User: Which surface is a nanobody to cover on this bacterial C2H2-type domain-containing protein?

Target: MYKCPVCGYKGLEAPPYESGSPSFEICPSCGTEFGYDDAETDHATLRHVWIEAGAKWWSSSTCPPPGWNPYEQLREAKLPSN

Starting nanobody: QVQLVESGGGLVQTGGSLRLSCAASGRTSIIKTMGWFRQAPGKEREFVSSINWDDGSTFYANSVKGRFTISRDNAKNTVYLQMNSLKAEDTAVYYCAASKYNYDPSMGLILRDYWGQGTQVTVSS

Modelled complex:
């Protein structure tokens, strides 16, 4: 499993980028699609937008892990929460 | 990529009605919210209405409540804005907007991820 560079979610199935190629995976936590959303916008800006939207679990088809807390996730990943 | 195309604008008399349409194409599966903003000459663009895709919840600016109704057709990836009892103050360019996040009015202007080109609505006496 791989870590989302935007929100710190640890359950990605593929690395966001491998040999320069994006995974096109959508992080279920923040909704970032690697190769599309981060093509014109850096990860810090995408994180800020997600936090401003309430830092909610993005996916409609999956549930967050039990006890999931987005600010704890950010802190453990050493990512800013502001 | 998401492309948004508005239609249905035009000239209408005070008290009249118009129905705006906005069709989304491209990567439409990521859209969580669609809605409408408007900009009158010399004014800032302002929120009009939105609808969340997941639960169908709707939001309206106070200036249009009771007169405008937003609805959607998921099969066509299209939203509609039914505008009734139009006033001169409703004259503006109306922009369709979409977001990958559900709209929450407490969180501000999240509906700016994707924009249409705009359609003119003119209300004359």
């Amino acid at each position: 499993m791989y870590k989302c560079p935007v929100c710190g979610y640890k359950g990605l199935e593929a690395p966001p980028y491998e040999s320069g190629s994006p995974s096109f995976e959508i992080c279920p936590s923040c909704g970032t699609e690697f190769g599309y959303d981060d093509a014109e916008t850096d990860h810090a800006t995408l994180r800020h937008v997600w936090i401003e939207a309430g830092a909610k679990w993005w996916s409609s088809s999956t549930c967050p892990p039990p006890g999931w807390n987005p600010y704890e996730q950010l802190r453990e990943a050493k990512l800013p929460s502001n | 990529q998401v492309q948004l195309v508005e239609s249905g604008g035009g000239l209408v008399q005070t008290g009249g009605s118009l129905r705006l349409s906005c069709a989304a194409s491209g990567r439409t599966s990521i859209i969580k919210t669609m809605g409408w903003f408007r900009q009158a000459p010399g004014k800032e663009r302002e929120f009009v209405s939105s609808i969340n895709w997941d639960d169908g919840s709707t939001f309206y600016a106070n200036s249009v409540k009771g007169r405008f109704t937003i609805s959607r057709d998921n099969a066509k990836n299209t939203v509609y804005l039914q505008m009734n009892s139009l006033k001169a103050e409703d004259t503006a360019v109306y922009y369709c907007a979409a977001s990958k996040y559900n709209y929450d009015p407490s969180m501000g202007l999240i509906l700016r991820d994707y924009w249409g080109q705009g359609t003119q609505v003119t209300v004359s006496s």

Expert: The site spans helix, strands and loops, mixing hydrophobic and acidic side chains. The starting nanobody has no reliable placement there. All structures and binding outcomes here are computed, not measured. Numbering runs sequentially along each chain, without an antibody scheme.

User: What would you anticipate from Tyr101→His in the binder's CDR3?

Expert: A predicted decline. Neither version docks convincingly, so contacts cannot explain it.

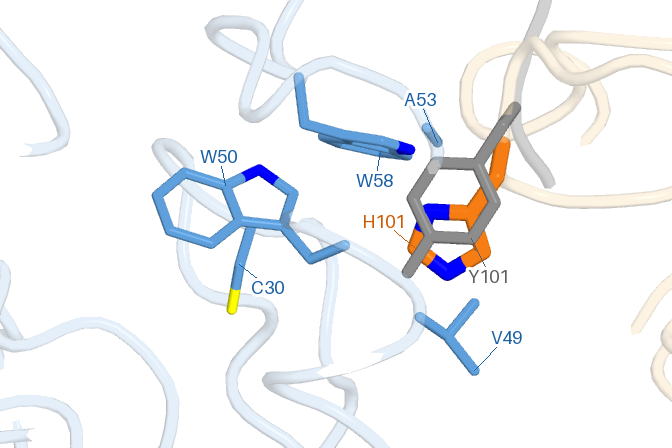
Tyr101→His, old side chain gray and new orange, with target Cys30 and Trp58 in blue. These views use one predicted model apiece and draw its polar contacts as dashes; the description keeps to bonds found in a majority of the models.

User: Is Lys32→Arg/Tyr101→His/Leu109→Tyr, spanning CDR1 and CDR3, a gain, a loss or neutral?

Expert: A predicted loss against the start, again without a dependable pose to interpret.

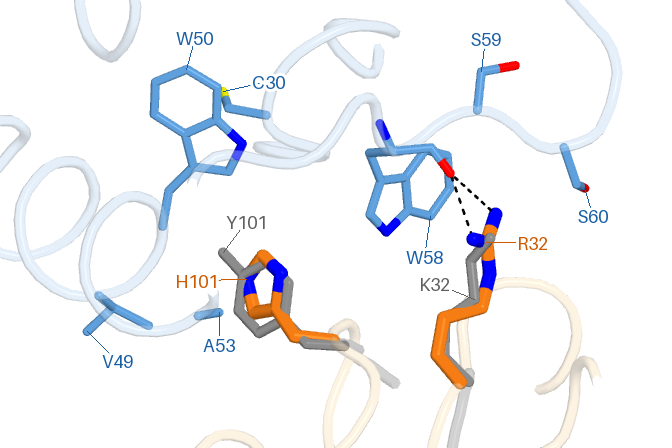
Lys32→Arg/Tyr101→His with target Cys30, Trp58 and Ser59.

User: Does Ser29→Asp/Tyr101→Trp/Met107→Tyr/Ile110→Val, in the same loops, hold on as well as the start?

Expert: No, it is expected to hold less well, and its placement remains uncertain.

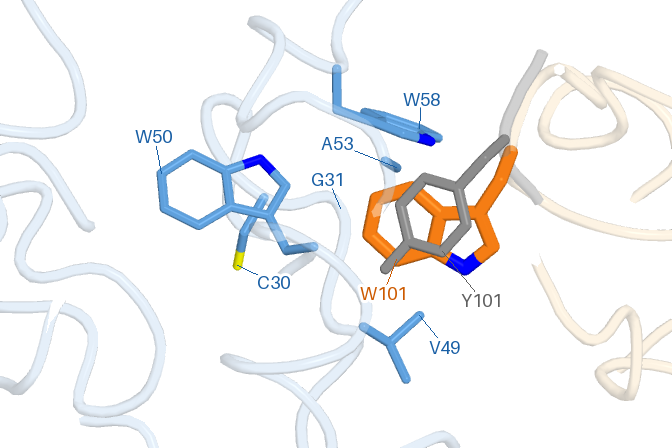
Tyr101→Trp with target Cys30, Trp50 and Trp58.

User: Imagine Lys32→Arg/Leu109→Tyr/Ile110→Val/Asp113→Pro in those loops. How would affinity compare?

Expert: Predicted affinity is higher, making this the best design so far. A defined pose appears. Arg32 lies against target Trp58 and hydrogen-bonds to its backbone, Val110 meets target Val49, and Pro113's backbone hydrogen-bonds to target Tyr36. Tyr109 makes no lasting contact. Proline may stiffen CDR3 usefully, but no edit can take sole credit.

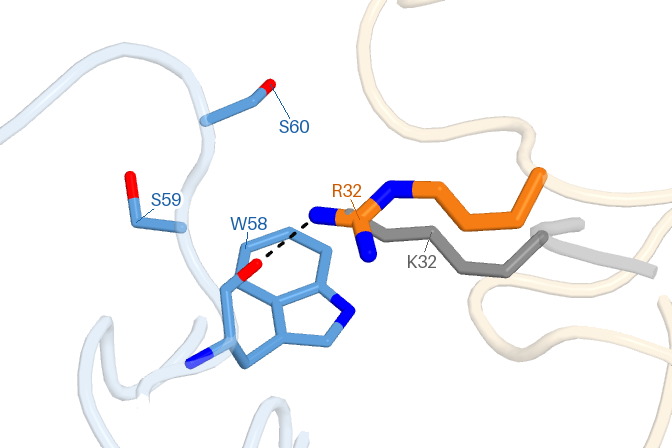
Lys32→Arg with target Trp58, Ser59 and Ser60.

User: Next is Ile30→Arg/Lys100→Pro/Val110→Ile. CDR1's Ile30 and CDR3's Lys100 rest against target Ile26 and Trp58, and Val110 against target Val49. Lys100 also salt-bridges target Glu33 and Asp37, while its backbone hydrogen-bonds to Trp58. Would you agree that this variant binds better?

Expert: No, modelled binding is far worse, and the pose becomes unreliable. Proline lacks both lysine's charge and its backbone NH, a plausible contributor.

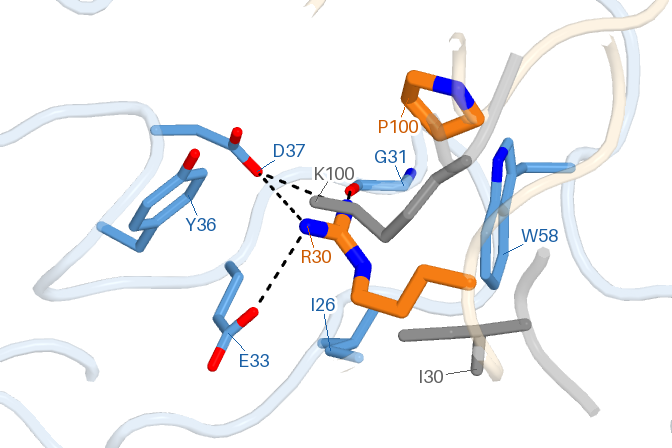
Ile30→Arg/Lys100→Pro with target Ile26, Glu33, Asp37 and Trp58.

User: What would you anticipate from Trp53→Leu/Tyr101→His/Asp104→Ser? Tyr101 hydrogen-bonds to target Cys30's backbone and leans on target Trp58. CDR2's Trp53 and CDR3's Asp104 have no regular partners.

Expert: A large predicted improvement, so all three edits carry forward. His101 only grazes target Cys30, Gly31 and Asp37, while Leu53 and Ser104 remain unengaged. Contacts don't explain the gain, and histidine alone fares worse in the starting design.

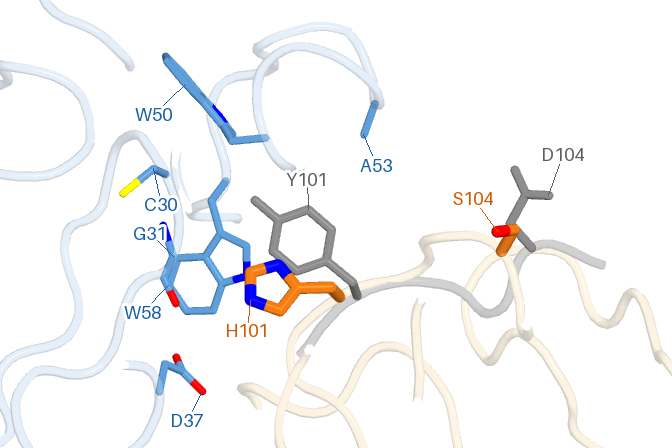
Tyr101→His/Asp104→Ser with target Cys30, Gly31 and Asp37.

User: Consider Arg27→Tyr/Lys100→Tyr/Tyr114→Leu. CDR1's Arg27 brushes target Ile26, Lys100 bridges the two acids, and CDR3's Tyr114 hydrogen-bonds to target Glu33 and lies against target Tyr36. Gain, loss or neutral?

Expert: A large computed loss, with no trustworthy pose. Removing two partners of target Glu33 probably contributes.

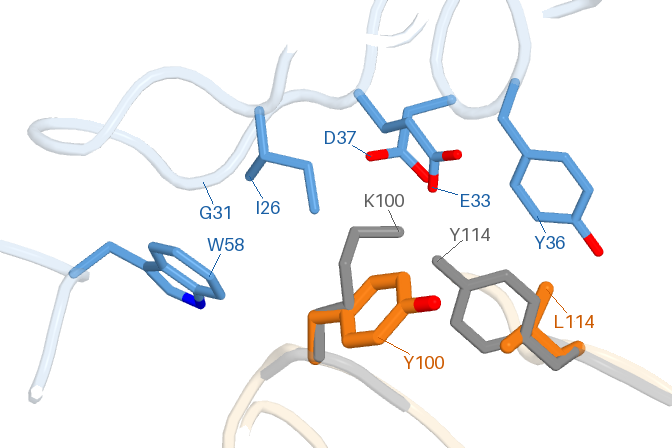
Lys100→Tyr/Tyr114→Leu laid onto the earlier pose, with target Glu33, Tyr36 and Asp37.

User: Does Arg27→Thr/Lys100→Val/Leu111→Tyr/Tyr114→Ile hold on as well as the best design so far? It changes those same positions plus CDR3's Leu111, which sits against target Leu46 and Val49.

Expert: No, its predicted hold is far weaker, and it finds no clear placement. Valine and isoleucine cannot replace the polar side-chain bonds, though crowding from Tyr111 could also matter.

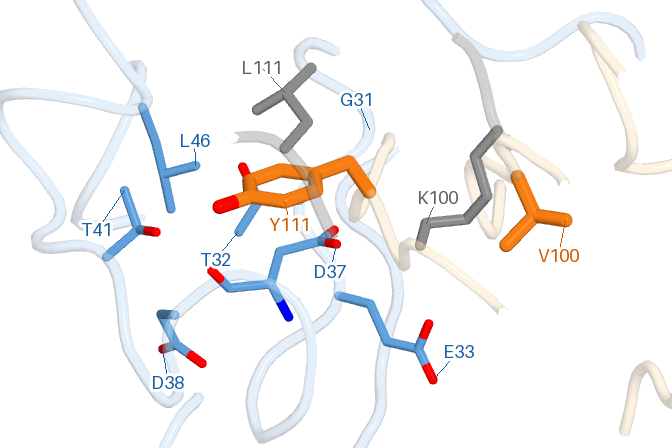
Lys100→Val/Leu111→Tyr laid onto the earlier pose, with target Glu33, Asp37 and Leu46.

User: Imagine Arg32→Met/Lys100→Tyr/Arg112→Phe. Arg32 and Lys100 both engage target Trp58, and CDR3's Arg112 rests on target Tyr36. How would affinity compare?

Expert: Expected affinity is much lower, with no settled pose. Losing three positive charges, including the salt-bridging lysine, probably suits this acidic patch poorly.

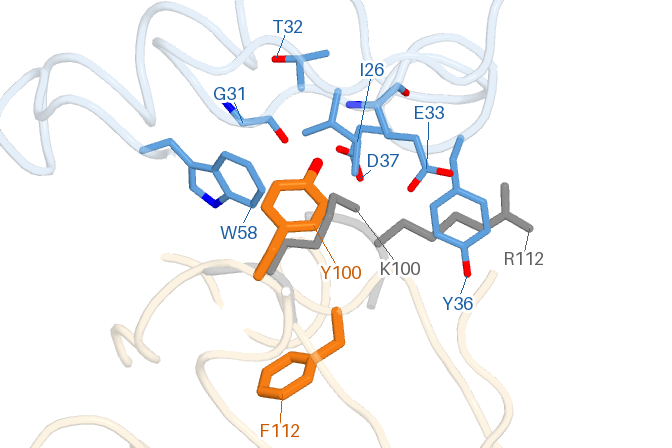
Lys100→Tyr/Arg112→Phe laid onto the earlier pose, with target Glu33, Tyr36 and Asp37.

User: Take Ile30→Val/His101→Ile/Leu111→Val/Arg112→Glu. In order, the old residues touch the target at Trp58, lightly around Gly31, along the helix, and at Tyr36. Suppose I claim it binds better.

Expert: I disagree; it is predicted to bind far worse. Val30 skims target Ile26 and Trp58, Ile101 skims the helix, Val111 moves to target Asp37, and Glu112 disengages. Pro113 and Tyr114 lose their hydrogen bonds. New salt bridges elsewhere apparently cannot compensate.

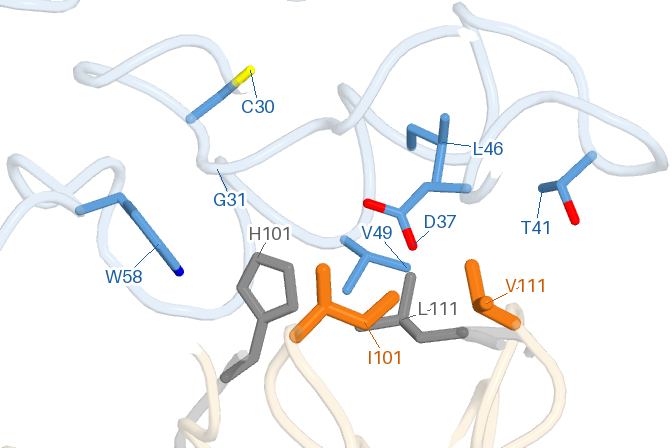
His101→Ile/Leu111→Val with target Asp37, Leu46 and Val49.

User: What would you anticipate from Ser29→Asp/Leu53→Gly/His101→Trp/Pro113→Leu? Ser29 and Leu53 lack stable contacts, His101 has only its light ones, and Pro113's backbone bonds to target Tyr36.

Expert: A steep predicted decline. Yet Trp101 hydrogen-bonds to target Cys30's backbone and presses on target Gly31, Asp37 and Trp58, while Leu113 keeps the backbone bond. Asp29 and Gly53 stay unengaged. Contacts don't explain this result; added loop flexibility might.

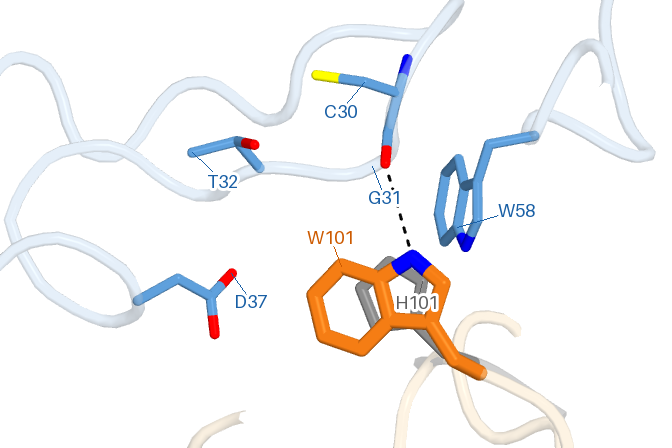
His101→Trp with target Cys30, Gly31, Asp37 and Trp58.

User: Label Met107→Tyr/Arg112→Phe/Pro113→Leu as gain, loss or neutral. CDR3's Met107 just reaches target Val49, and the other two engage target Tyr36.

Expert: A large modelled loss. The binder shifts: Tyr107 meets target Ala53 and Gly54, Phe112 has no consistent partner, and Leu113 grazes target Thr41 and Leu46. Lys100 and Tyr114 lose their bonds to target Glu33, suggesting that the replaced residues help keep CDR3 aligned.

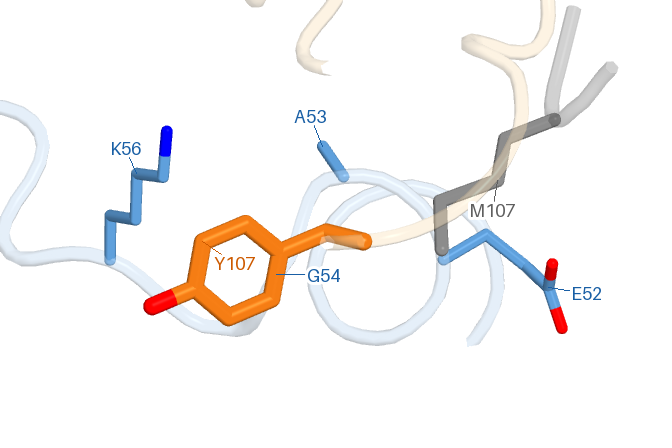
Met107→Tyr with target Ala53 and Gly54, the old binder laid onto the new pose.

User: Does Lys100→Tyr/Tyr103→Leu/Arg112→Glu/Pro113→Met hold on as well? Within CDR3, Lys100 pairs with the target's acids, Tyr103 has no persistent contact, and Arg112 and Pro113 meet target Tyr36.

Expert: No, it is expected to hold far less well, and cannot be placed reliably. Removing the salt bridges while adding negative charge is a likely cause.

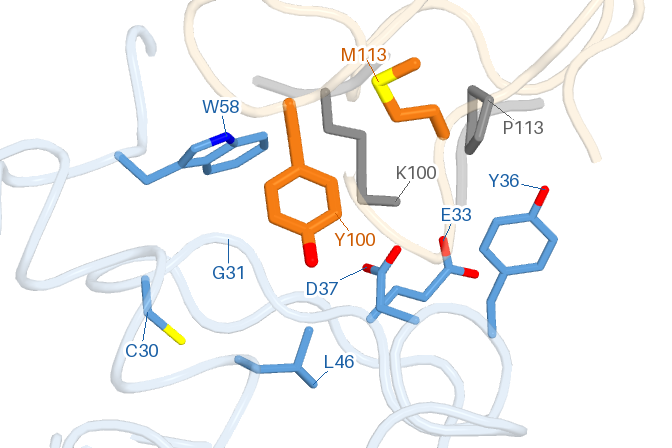
Lys100→Tyr/Pro113→Met with target Glu33, Tyr36 and Asp37.

User: Imagine only Arg32→Trp, replacing the residue that lies on target Trp58 and bonds to its backbone. How would affinity compare?

Expert: Computed affinity is much lower. Trp32 still rests on target Trp58, and Ile30 gains contact with target Ile26, but the hydrogen bond disappears. Aromatic bulk seems a poor substitute for arginine's flexible, charged donor group.

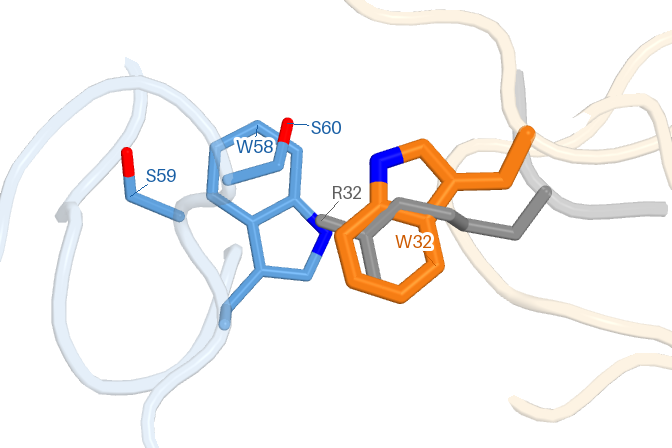
Arg32→Trp with target Trp58, Ser59 and Ser60.

User: Tyr114→Val replaces a partner of target Glu33 and Tyr36. The claim is that it binds better. Agree or disagree?

Expert: Disagree; predicted binding is far worse. Val114 keeps neither contact. Lys100 also loses its salt bridge to target Glu33 and its bond to target Trp58, and Pro113 its bond to target Tyr36. Despite new contacts elsewhere, this suggests that tyrosine's ring and hydroxyl brace the surrounding interface.

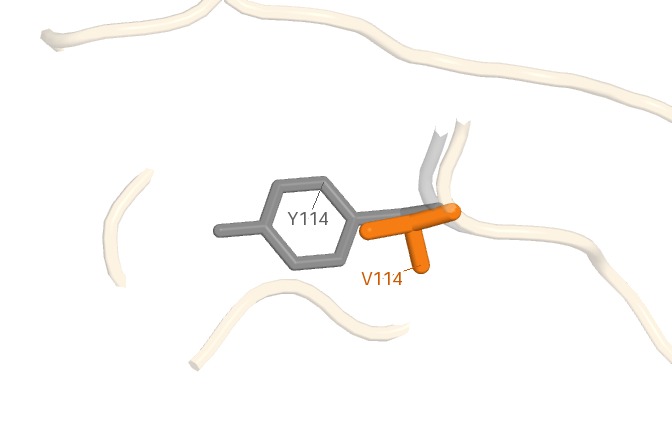
Tyr114→Val, with the old binder laid onto the new pose.

User: What would you anticipate from His101→Phe? The histidine only brushes target Cys30, Gly31 and Asp37.

Expert: A predicted improvement, so the edit is kept. Phe101 settles against target Gly31 and Trp58. Arg112 gains a hydrogen bond to target Tyr36, although Arg32 loses its packing against target Trp58. A nonpolar ring probably fits here better than histidine.

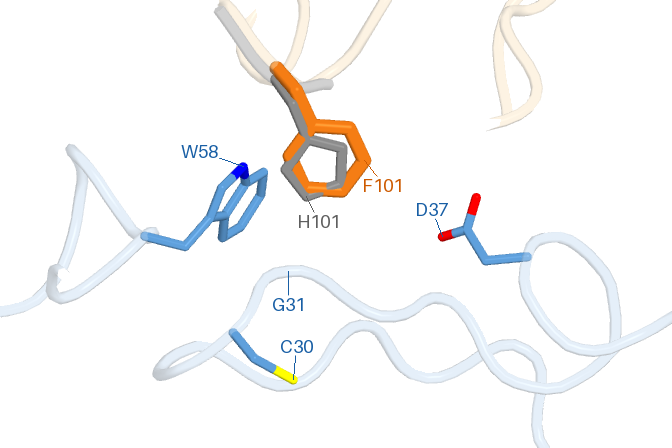
His101→Phe with target Gly31, Asp37 and Trp58.

User: Which design is best overall, and what does this target want?

Expert: The best carries Lys32→Arg/Trp53→Leu/Tyr101→Phe/Asp104→Ser/Leu109→Tyr/Ile110→Val/Asp113→Pro. Its interface is confidently modelled, and its predicted binding far exceeds the start's.

Its sequence is: QVQLVESGGGLVQTGGSLRLSCAASGRTSIIRTMGWFRQAPGKEREFVSSINLDDGSTFYANSVKGRFTISRDNAKNTVYLQMNSLKAEDTAVYYCAASKFNYSPSMGYVLRPYWGQGTQVTVSS

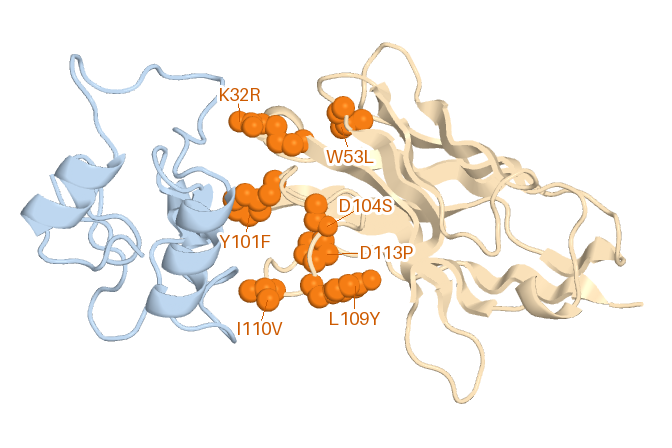
The whole complex, target pale blue and binder pale orange, with side chains changed from the start as orange spheres.

The predictions favor a binder that satisfies the target's acids and covers its aromatic residues. Lys100 supplies positive charge for target Glu33 and Asp37; every variant replacing it fares far worse, though always alongside other edits. Single edits support arginine at binder position 32 for target Trp58's backbone, tyrosine at 114 for target Glu33 and Tyr36, and phenylalanine over histidine at 101.

Around these, the model places Arg112 and Pro113 against target Tyr36 and Gln1 against target Phe24, Ile26 and Glu33. Hydrophobic cover comes from Ile30 on target Trp58, and from Tyr103 and Leu111 on the target's helix.

The predictions disfavor tryptophan at binder position 32, valine at 114, and combinations that remove Pro113 or the positive charge at 100 or 112. Extra contacts elsewhere do not rescue those variants.